# Design review: a nanobody against PTS fructose transporter subunit IIB

The target is PTS fructose transporter subunit IIB from Bacillaceae.

Target sequence: MKQFKVLSICGSGTVTSTMVAEKVKEEMALRGISLTTNTGKPTEALSLAQTGQYDVVVHTSPLPEGDYGIPRISSISCLTGIGEEEFFDEVEETLKSLS

Starting nanobody, numbered sequentially along the chain: QVQLQESGGGLVQAGGSLRLSCAASGRTLALLIMGWFRQAPGKEREFVATIRIKKGKTYYTDSVKGRFTISRDNAKNTVYLQMNSLKPDDTAVYYCAADTYVSPYYYRESGYYYWGQGTQVTVSS

The two are predicted to dock like this:
């Protein structure tokens, strides 16, 4: 199975971005999807996406517009607790479509 | 980088039908939303319809509901706009738009980063 690479972007500090990354990694593992995560800041998001190292960006903050070349999915649900299942469903669908 | 190419425009009599196509090329697997806008002479570009590529959910502006249908063929990276019961007021250049993010403002131009060059649709009375 392919191991996906997910970039987690959060503007509110290292603890928040790591928590979101861990939640995504753990939930996808429960759904049979292996992934690794890295974290970054909104100002780095476009340049990091353009490196070709990541399959998906998940983000709790607004991102600069640009040619990301990979899907971007809001992960604000991981902070609010509202709609988390729908968020994880969207991540799963998106990753499976990248085969 | 994604390129969008519209086709299928032309001249049609009022009451007729046309099917527009938008073929995407490049990094198309990253696309999450694709849709159609139109611009009549002397008017601003306006939202027509959009579809969430992965989920298939569709949205339409009120003036085309029941007459236009947006659909997708993910194997061909193509989105279609079936336009039935066409009226002279539908005359416009139709533009395909797409993005790697589903914005809350999917009904506005600012919700889309990639744009096609447009295809002319003319509905004669």

All structures and binding outcomes here are computed predictions, not measurements.

## Round 1: p.Thr100Ser

The CDR3 mutation p.Thr100Ser is predicted to improve binding. Thr100 rests against target Ile70 and hydrogen-bonds to target Arg72, both backbone to backbone and through a side chain. Serine, a methyl group smaller, preserves that bonding but gives up Ile70, while binder Ala30 loses contact with target Pro71. These losses do not explain the gain, though an unbranched residue may let the backbones pair more comfortably. The Ser100 design becomes the parent sequence.

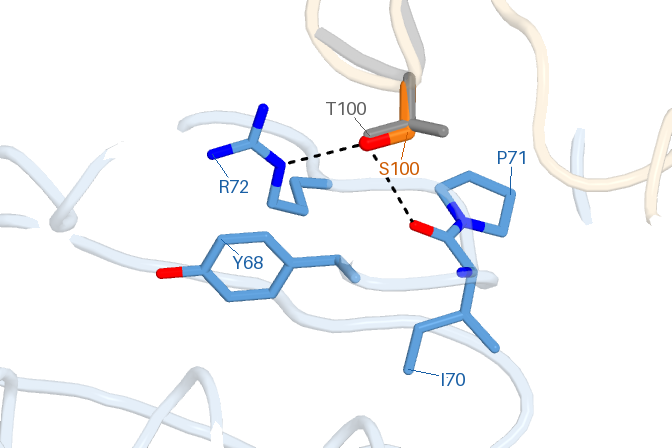
Close-up of p.Thr100Ser, with the old side chain in gray, the new one in orange, and target Tyr68, Ile70, Pro71 and Arg72 in blue. Only one of the repeated predictions is pictured each time, with dashes for its possible hydrogen bonds; the description keeps to bonds found in a majority of the models.

## Round 2: p.Ser100Met

At the same position, p.Ser100Met is predicted to impair binding. The variant cannot be placed reliably on the target, so its contacts are unknown. Methionine is longer than serine and has no hydroxyl, and it plausibly fits poorly where the binder's backbone pairs with that of target Arg72. Ser100 stays.

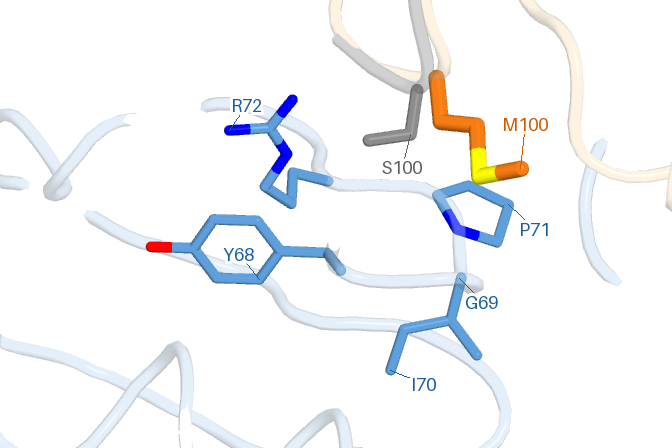
The p.Ser100Met site with target residues Tyr68 through Arg72.

## Round 3: p.Asp99Tyr

Next door in CDR3, p.Asp99Tyr is predicted to impair binding severely. Asp99 forms a salt bridge with target Arg72, and the tyrosine variant yields no trustworthy complex. Replacing a short carboxylate with a large neutral ring removes the charge pairing and adds bulk, either of which could be responsible. The parent sequence keeps Asp99.

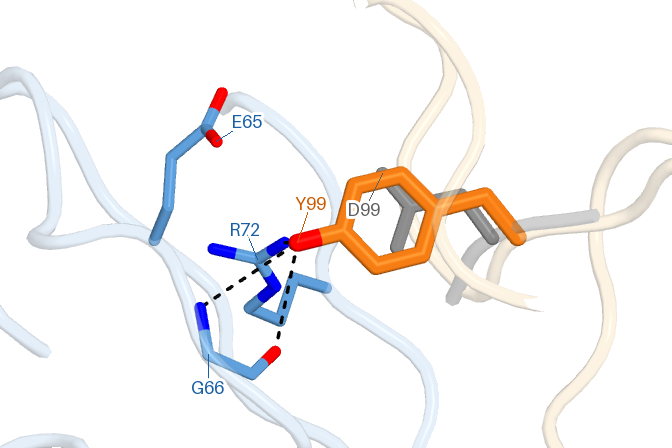
Target Glu65, Gly66 and Arg72 around p.Asp99Tyr.

## Round 4: p.Tyr113Trp

With p.Tyr113Trp, near the end of CDR3, predicted binding is greatly impaired. Tyr113 lies against Gly66 and Asp67 in a target loop, where the absence of a side chain on glycine can let a flat ring approach the backbone. Tryptophan is also aromatic, but its larger ring system may not fit, although the modelled complex is too uncertain to show this. The mutation is dropped.

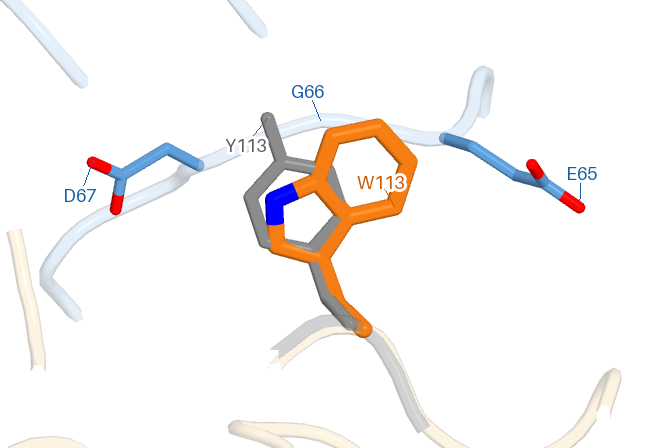
The p.Tyr113Trp mutation beside target Glu65, Gly66 and Asp67.

## Round 5: p.Tyr101His

The mutation p.Tyr101His, also in CDR3, is predicted to impair binding. Tyr101 leans on His59 and Arg72, both in target strands, whereas histidine reaches only Arg72. The smaller ring probably gives up the His59 contact without offering any new interaction in return. Tyr101 remains in the parent sequence.

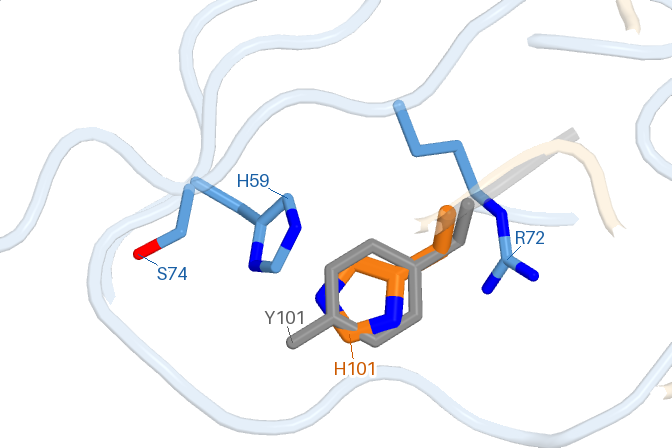
View of p.Tyr101His with target His59, Arg72 and Ser74.

## Round 6: p.Leu29Val

In CDR1, p.Leu29Val is predicted to impair binding sharply. In the parent sequence, Leu29 makes a hydrophobic contact with Leu98 on a target helix. No dependable arrangement emerges for the variant. Valine is shorter and branches closer to the backbone, so it may fall short of Leu98 or alter the shape of CDR1. Leu29 is retained.

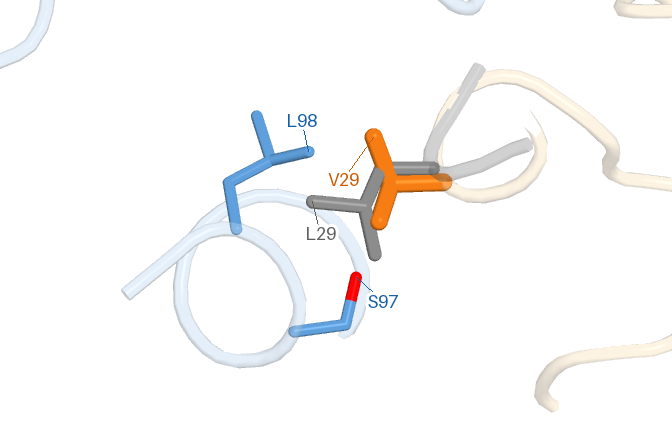
Target Ser97 and Leu98 at the site of p.Leu29Val.

## Round 7: p.Tyr113Val

Back in CDR3, p.Tyr113Val strongly impairs predicted binding. The variant's position on the target is unresolved. A small branched side chain presumably cannot reproduce the broad face that tyrosine lays across target Gly66 and Asp67, which suggests that hydrophobic character alone is insufficient here. The parent sequence is unchanged.

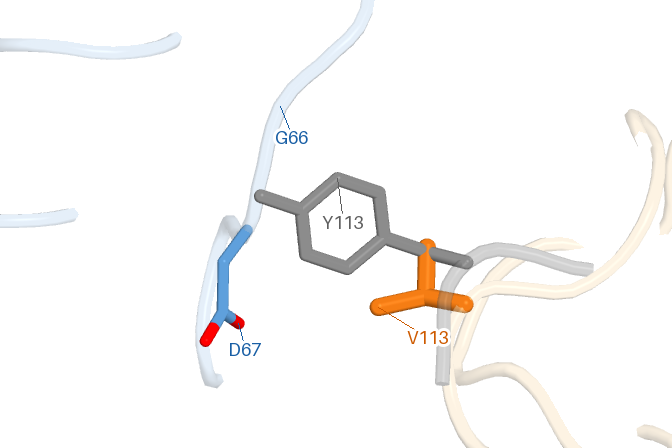
Close-up of p.Tyr113Val with target Gly66 and Asp67.

## Round 8: p.Tyr113Lys

For p.Tyr113Lys, the prediction is a large impairment of binding. Lysine could in principle pair with the acidic target Asp67, but no credible complex supports such a bridge. Since a larger aromatic, a small aliphatic and a cation all fare badly, the target's Gly66–Asp67 surface appears to favor the particular size and shape of tyrosine. Tyr113 stays.

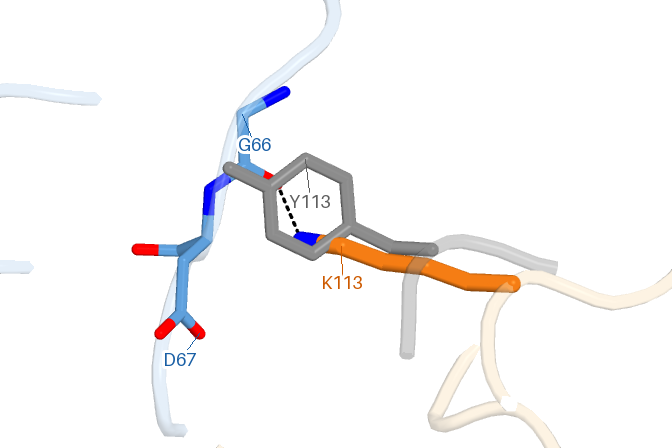
Target Gly66 and Asp67 alongside p.Tyr113Lys.

## Round 9: p.Ala30Leu

The CDR1 mutation p.Ala30Leu is predicted to impair binding substantially. Ala30 nestles against target Gly69 and Ile70, while the leucine variant has no well-defined placement. Where a methyl group already meets the target loop, a larger side chain could push the surfaces apart, so crowding is a reasonable inference. Alanine is kept.

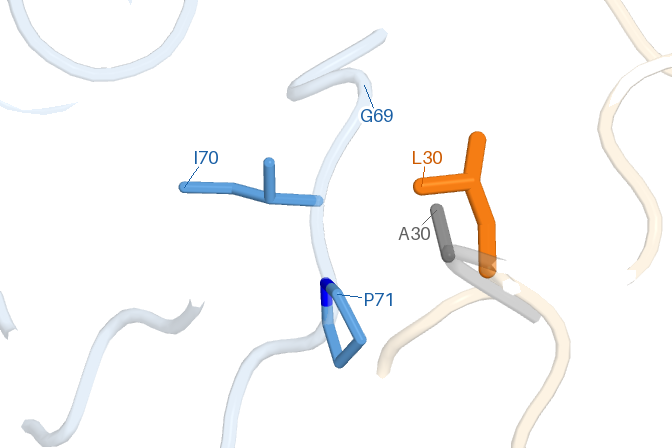
The p.Ala30Leu site with target Gly69, Ile70 and Pro71.

## Round 10: p.Tyr101Glu

In CDR3, p.Tyr101Glu is predicted to improve binding. Tyrosine simply rests against target His59 and Arg72. Glutamate stays against Arg72, adds a salt bridge to it, and hydrogen-bonds to His59. Taken with the histidine result, this suggests that the position benefits from engaging both target residues and has no need of a ring. The Ser100/Glu101 design becomes the parent sequence.

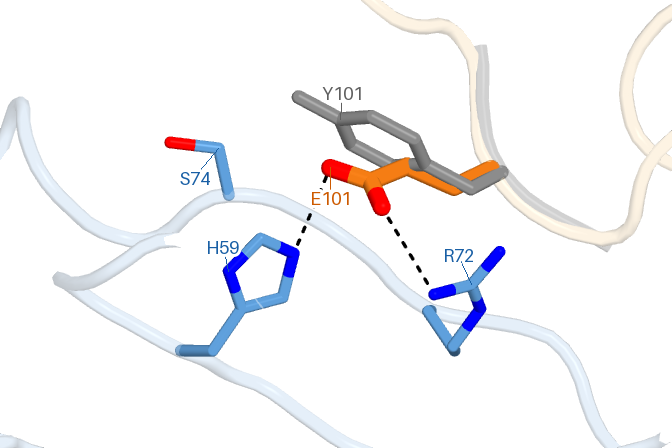
Target His59, Arg72 and Ser74 around p.Tyr101Glu.

## Round 11: p.Tyr114Glu

Further along CDR3, p.Tyr114Glu is predicted to impair binding severely. Tyr114 both lies against target Asp67 and hydrogen-bonds to it. The variant's own contacts cannot be established, but glutamate removes the ring and its hydroxyl donor and would bring a negative charge toward an aspartate. The substitution that suits an arginine neighbor probably meets repulsion here. It is not carried forward.

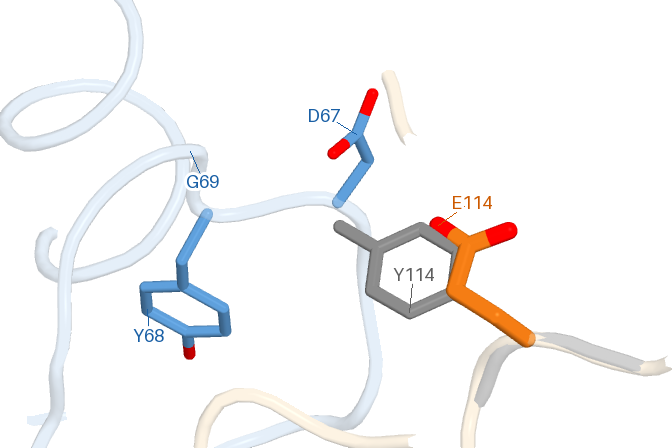
The p.Tyr114Glu variant overlaid on the parent's pose, with target Asp67, Tyr68 and Gly69.

## Round 12: p.Val102Glu

With the CDR3 mutation p.Val102Glu, predicted binding is impaired. Val102 only grazes target Arg72, and the new glutamate ends up close to target Glu90, a like charge. CDR2 suffers too: binder Arg52 loses its salt bridge to Glu90, binder Lys55 loses contact with that residue, and binder Lys54 no longer presses against target Ser97. Repulsion may unsettle this whole side of the interface. Val102 is retained.

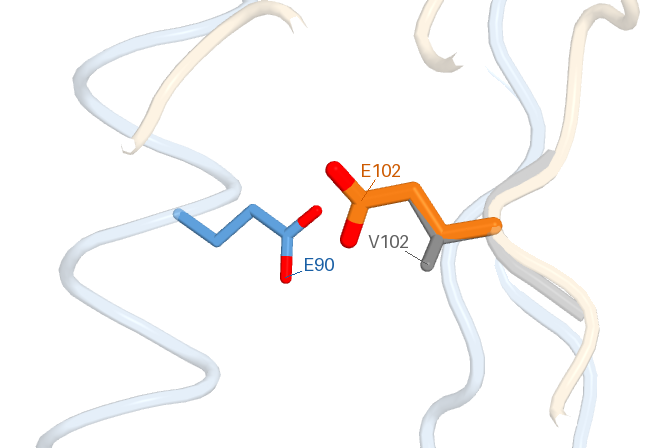
View of p.Val102Glu with target Glu90.

## Round 13: p.Lys55Tyr

In CDR2, p.Lys55Tyr is predicted to impair binding greatly. Lys55 sits against Glu90 on a target helix, whereas tyrosine merely brushes target Glu86 and Asp89. A flexible, positively charged side chain likely suits this acidic patch better than a rigid neutral ring, even without a defined salt bridge. The parent sequence keeps Lys55.

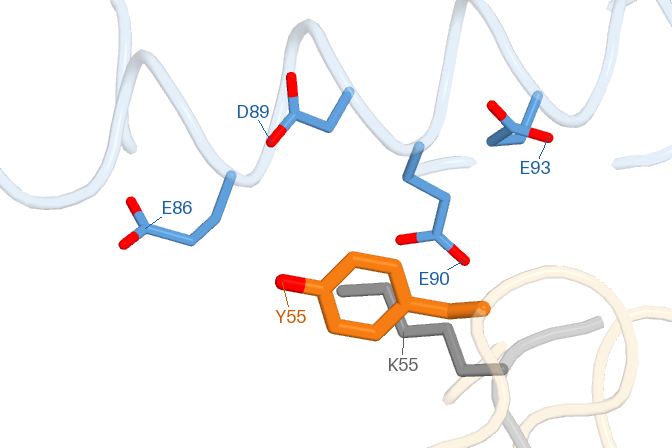
The p.Lys55Tyr mutation with target Glu86, Asp89, Glu90 and Glu93.

## Round 14: p.Lys54Leu

The neighboring CDR2 mutation p.Lys54Leu is predicted to improve binding greatly. Lys54 touches and hydrogen-bonds to target Ser97. Leucine instead settles against Glu93 and Thr94 on the target helix, and binder Lys55 loses its contact with target Glu90. Polar residues still carry nonpolar carbon surface, and covering it may be worth more than a hydrogen bond from a flexible lysine. Leu54 joins the parent sequence.

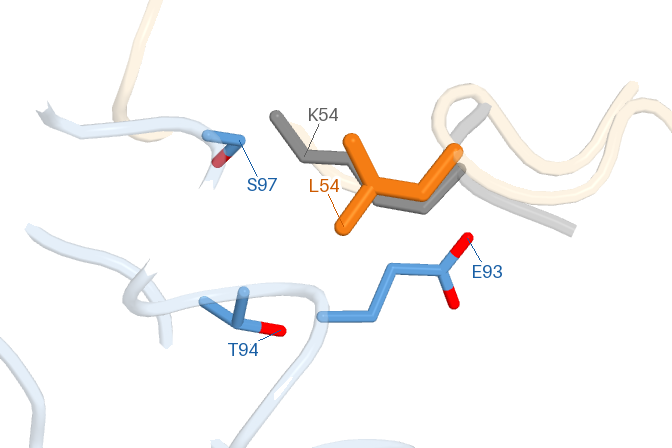
Target Glu93, Thr94 and Ser97 at the site of p.Lys54Leu.

## Round 15: p.Leu32Ile

The CDR1 mutation p.Leu32Ile sharply impairs predicted binding. Both isomers contact target Pro71, so the contacts do not account for the difference. Moving the branch point next to the backbone might disturb the local fit or loop conformation, but that is conjecture. Leu32 stays.

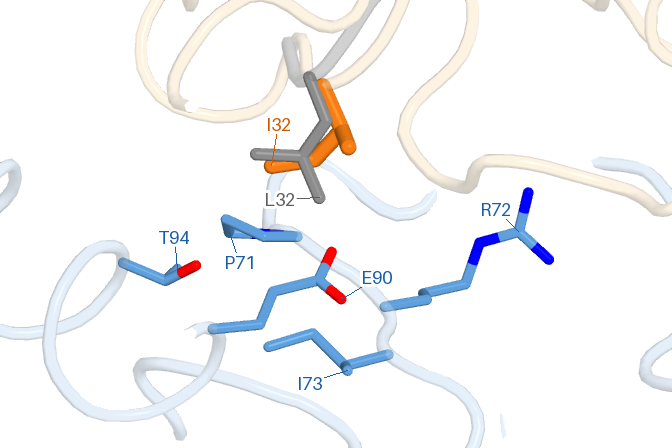
Close-up of p.Leu32Ile with target Pro71, Arg72, Ile73, Glu90 and Thr94.

## Round 16: p.Arg27Met

Also in CDR1, p.Arg27Met is predicted to impair binding by a wide margin. Arg27 lies against target Gly69 in the parent sequence and hydrogen-bonds to its backbone in the starting design. The methionine variant gives no reliable bound structure. It keeps a long flexible chain but lacks the guanidinium group, whose charge or hydrogen-bond donors may matter beside this acidic loop. Arg27 is kept.

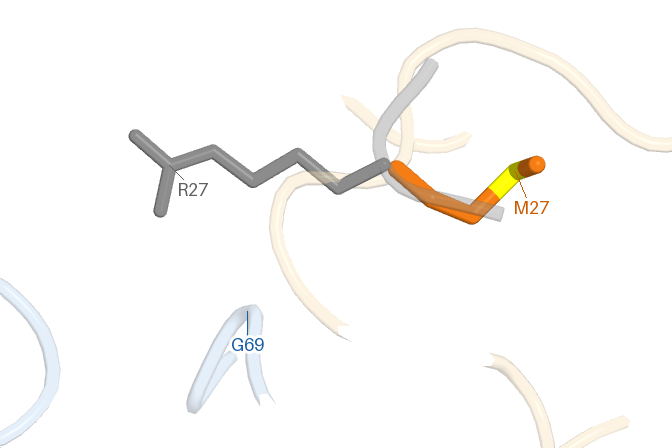
The p.Arg27Met variant superimposed on the parent's pose, with target Gly69.

## The resulting design

The best design carries p.Lys54Leu, p.Thr100Ser and p.Tyr101Glu. It is predicted to bind far better than the starting nanobody, and its interface is modelled with confidence.

Final sequence: QVQLQESGGGLVQAGGSLRLSCAASGRTLALLIMGWFRQAPGKEREFVATIRILKGKTYYTDSVKGRFTISRDNAKNTVYLQMNSLKPDDTAVYYCAADSEVSPYYYRESGYYYWGQGTQVTVSS

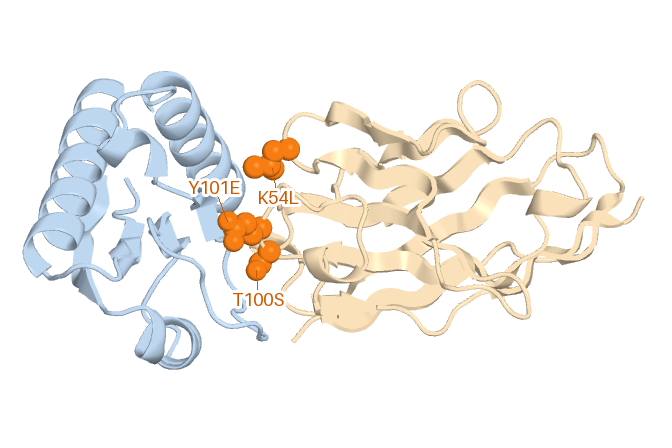
The whole final complex, with the target in pale blue, the binder in pale orange, and side chains that differ from the start as orange spheres.

## What this target wants from a binder

Around target Arg72 and His59, the predictions favor acidic CDR3 side chains flanking a small polar one. Binder Asp99 and Glu101 form salt bridges with Arg72, Ser100 pairs with its backbone, and Glu101 also hydrogen-bonds to His59.

Along the target loop from Gly66 to Pro71, close fit appears decisive. The predictions prefer binder Tyr113 and Tyr114 at Asp67, Arg27 at Gly69, a small Ala30 beside Gly69 and Ile70, and Leu32 on Pro71.

On the target's helical surface, they favor leucines, with binder Leu29 against Leu98 and binder Leu54 against Glu93 and Thr94. Next to these, they prefer a flexible cation in binder Lys55, which contacts Glu93 in the final design.

The predictions argue against extra bulk at binder positions 30, 99 and 100, against tyrosine at 55, and against glutamate at 102 or 114, near the target's own acids. They also discourage assuming that similar residues are interchangeable, since p.Leu29Val, p.Leu32Ile and p.Tyr113Trp all carry large predicted penalties.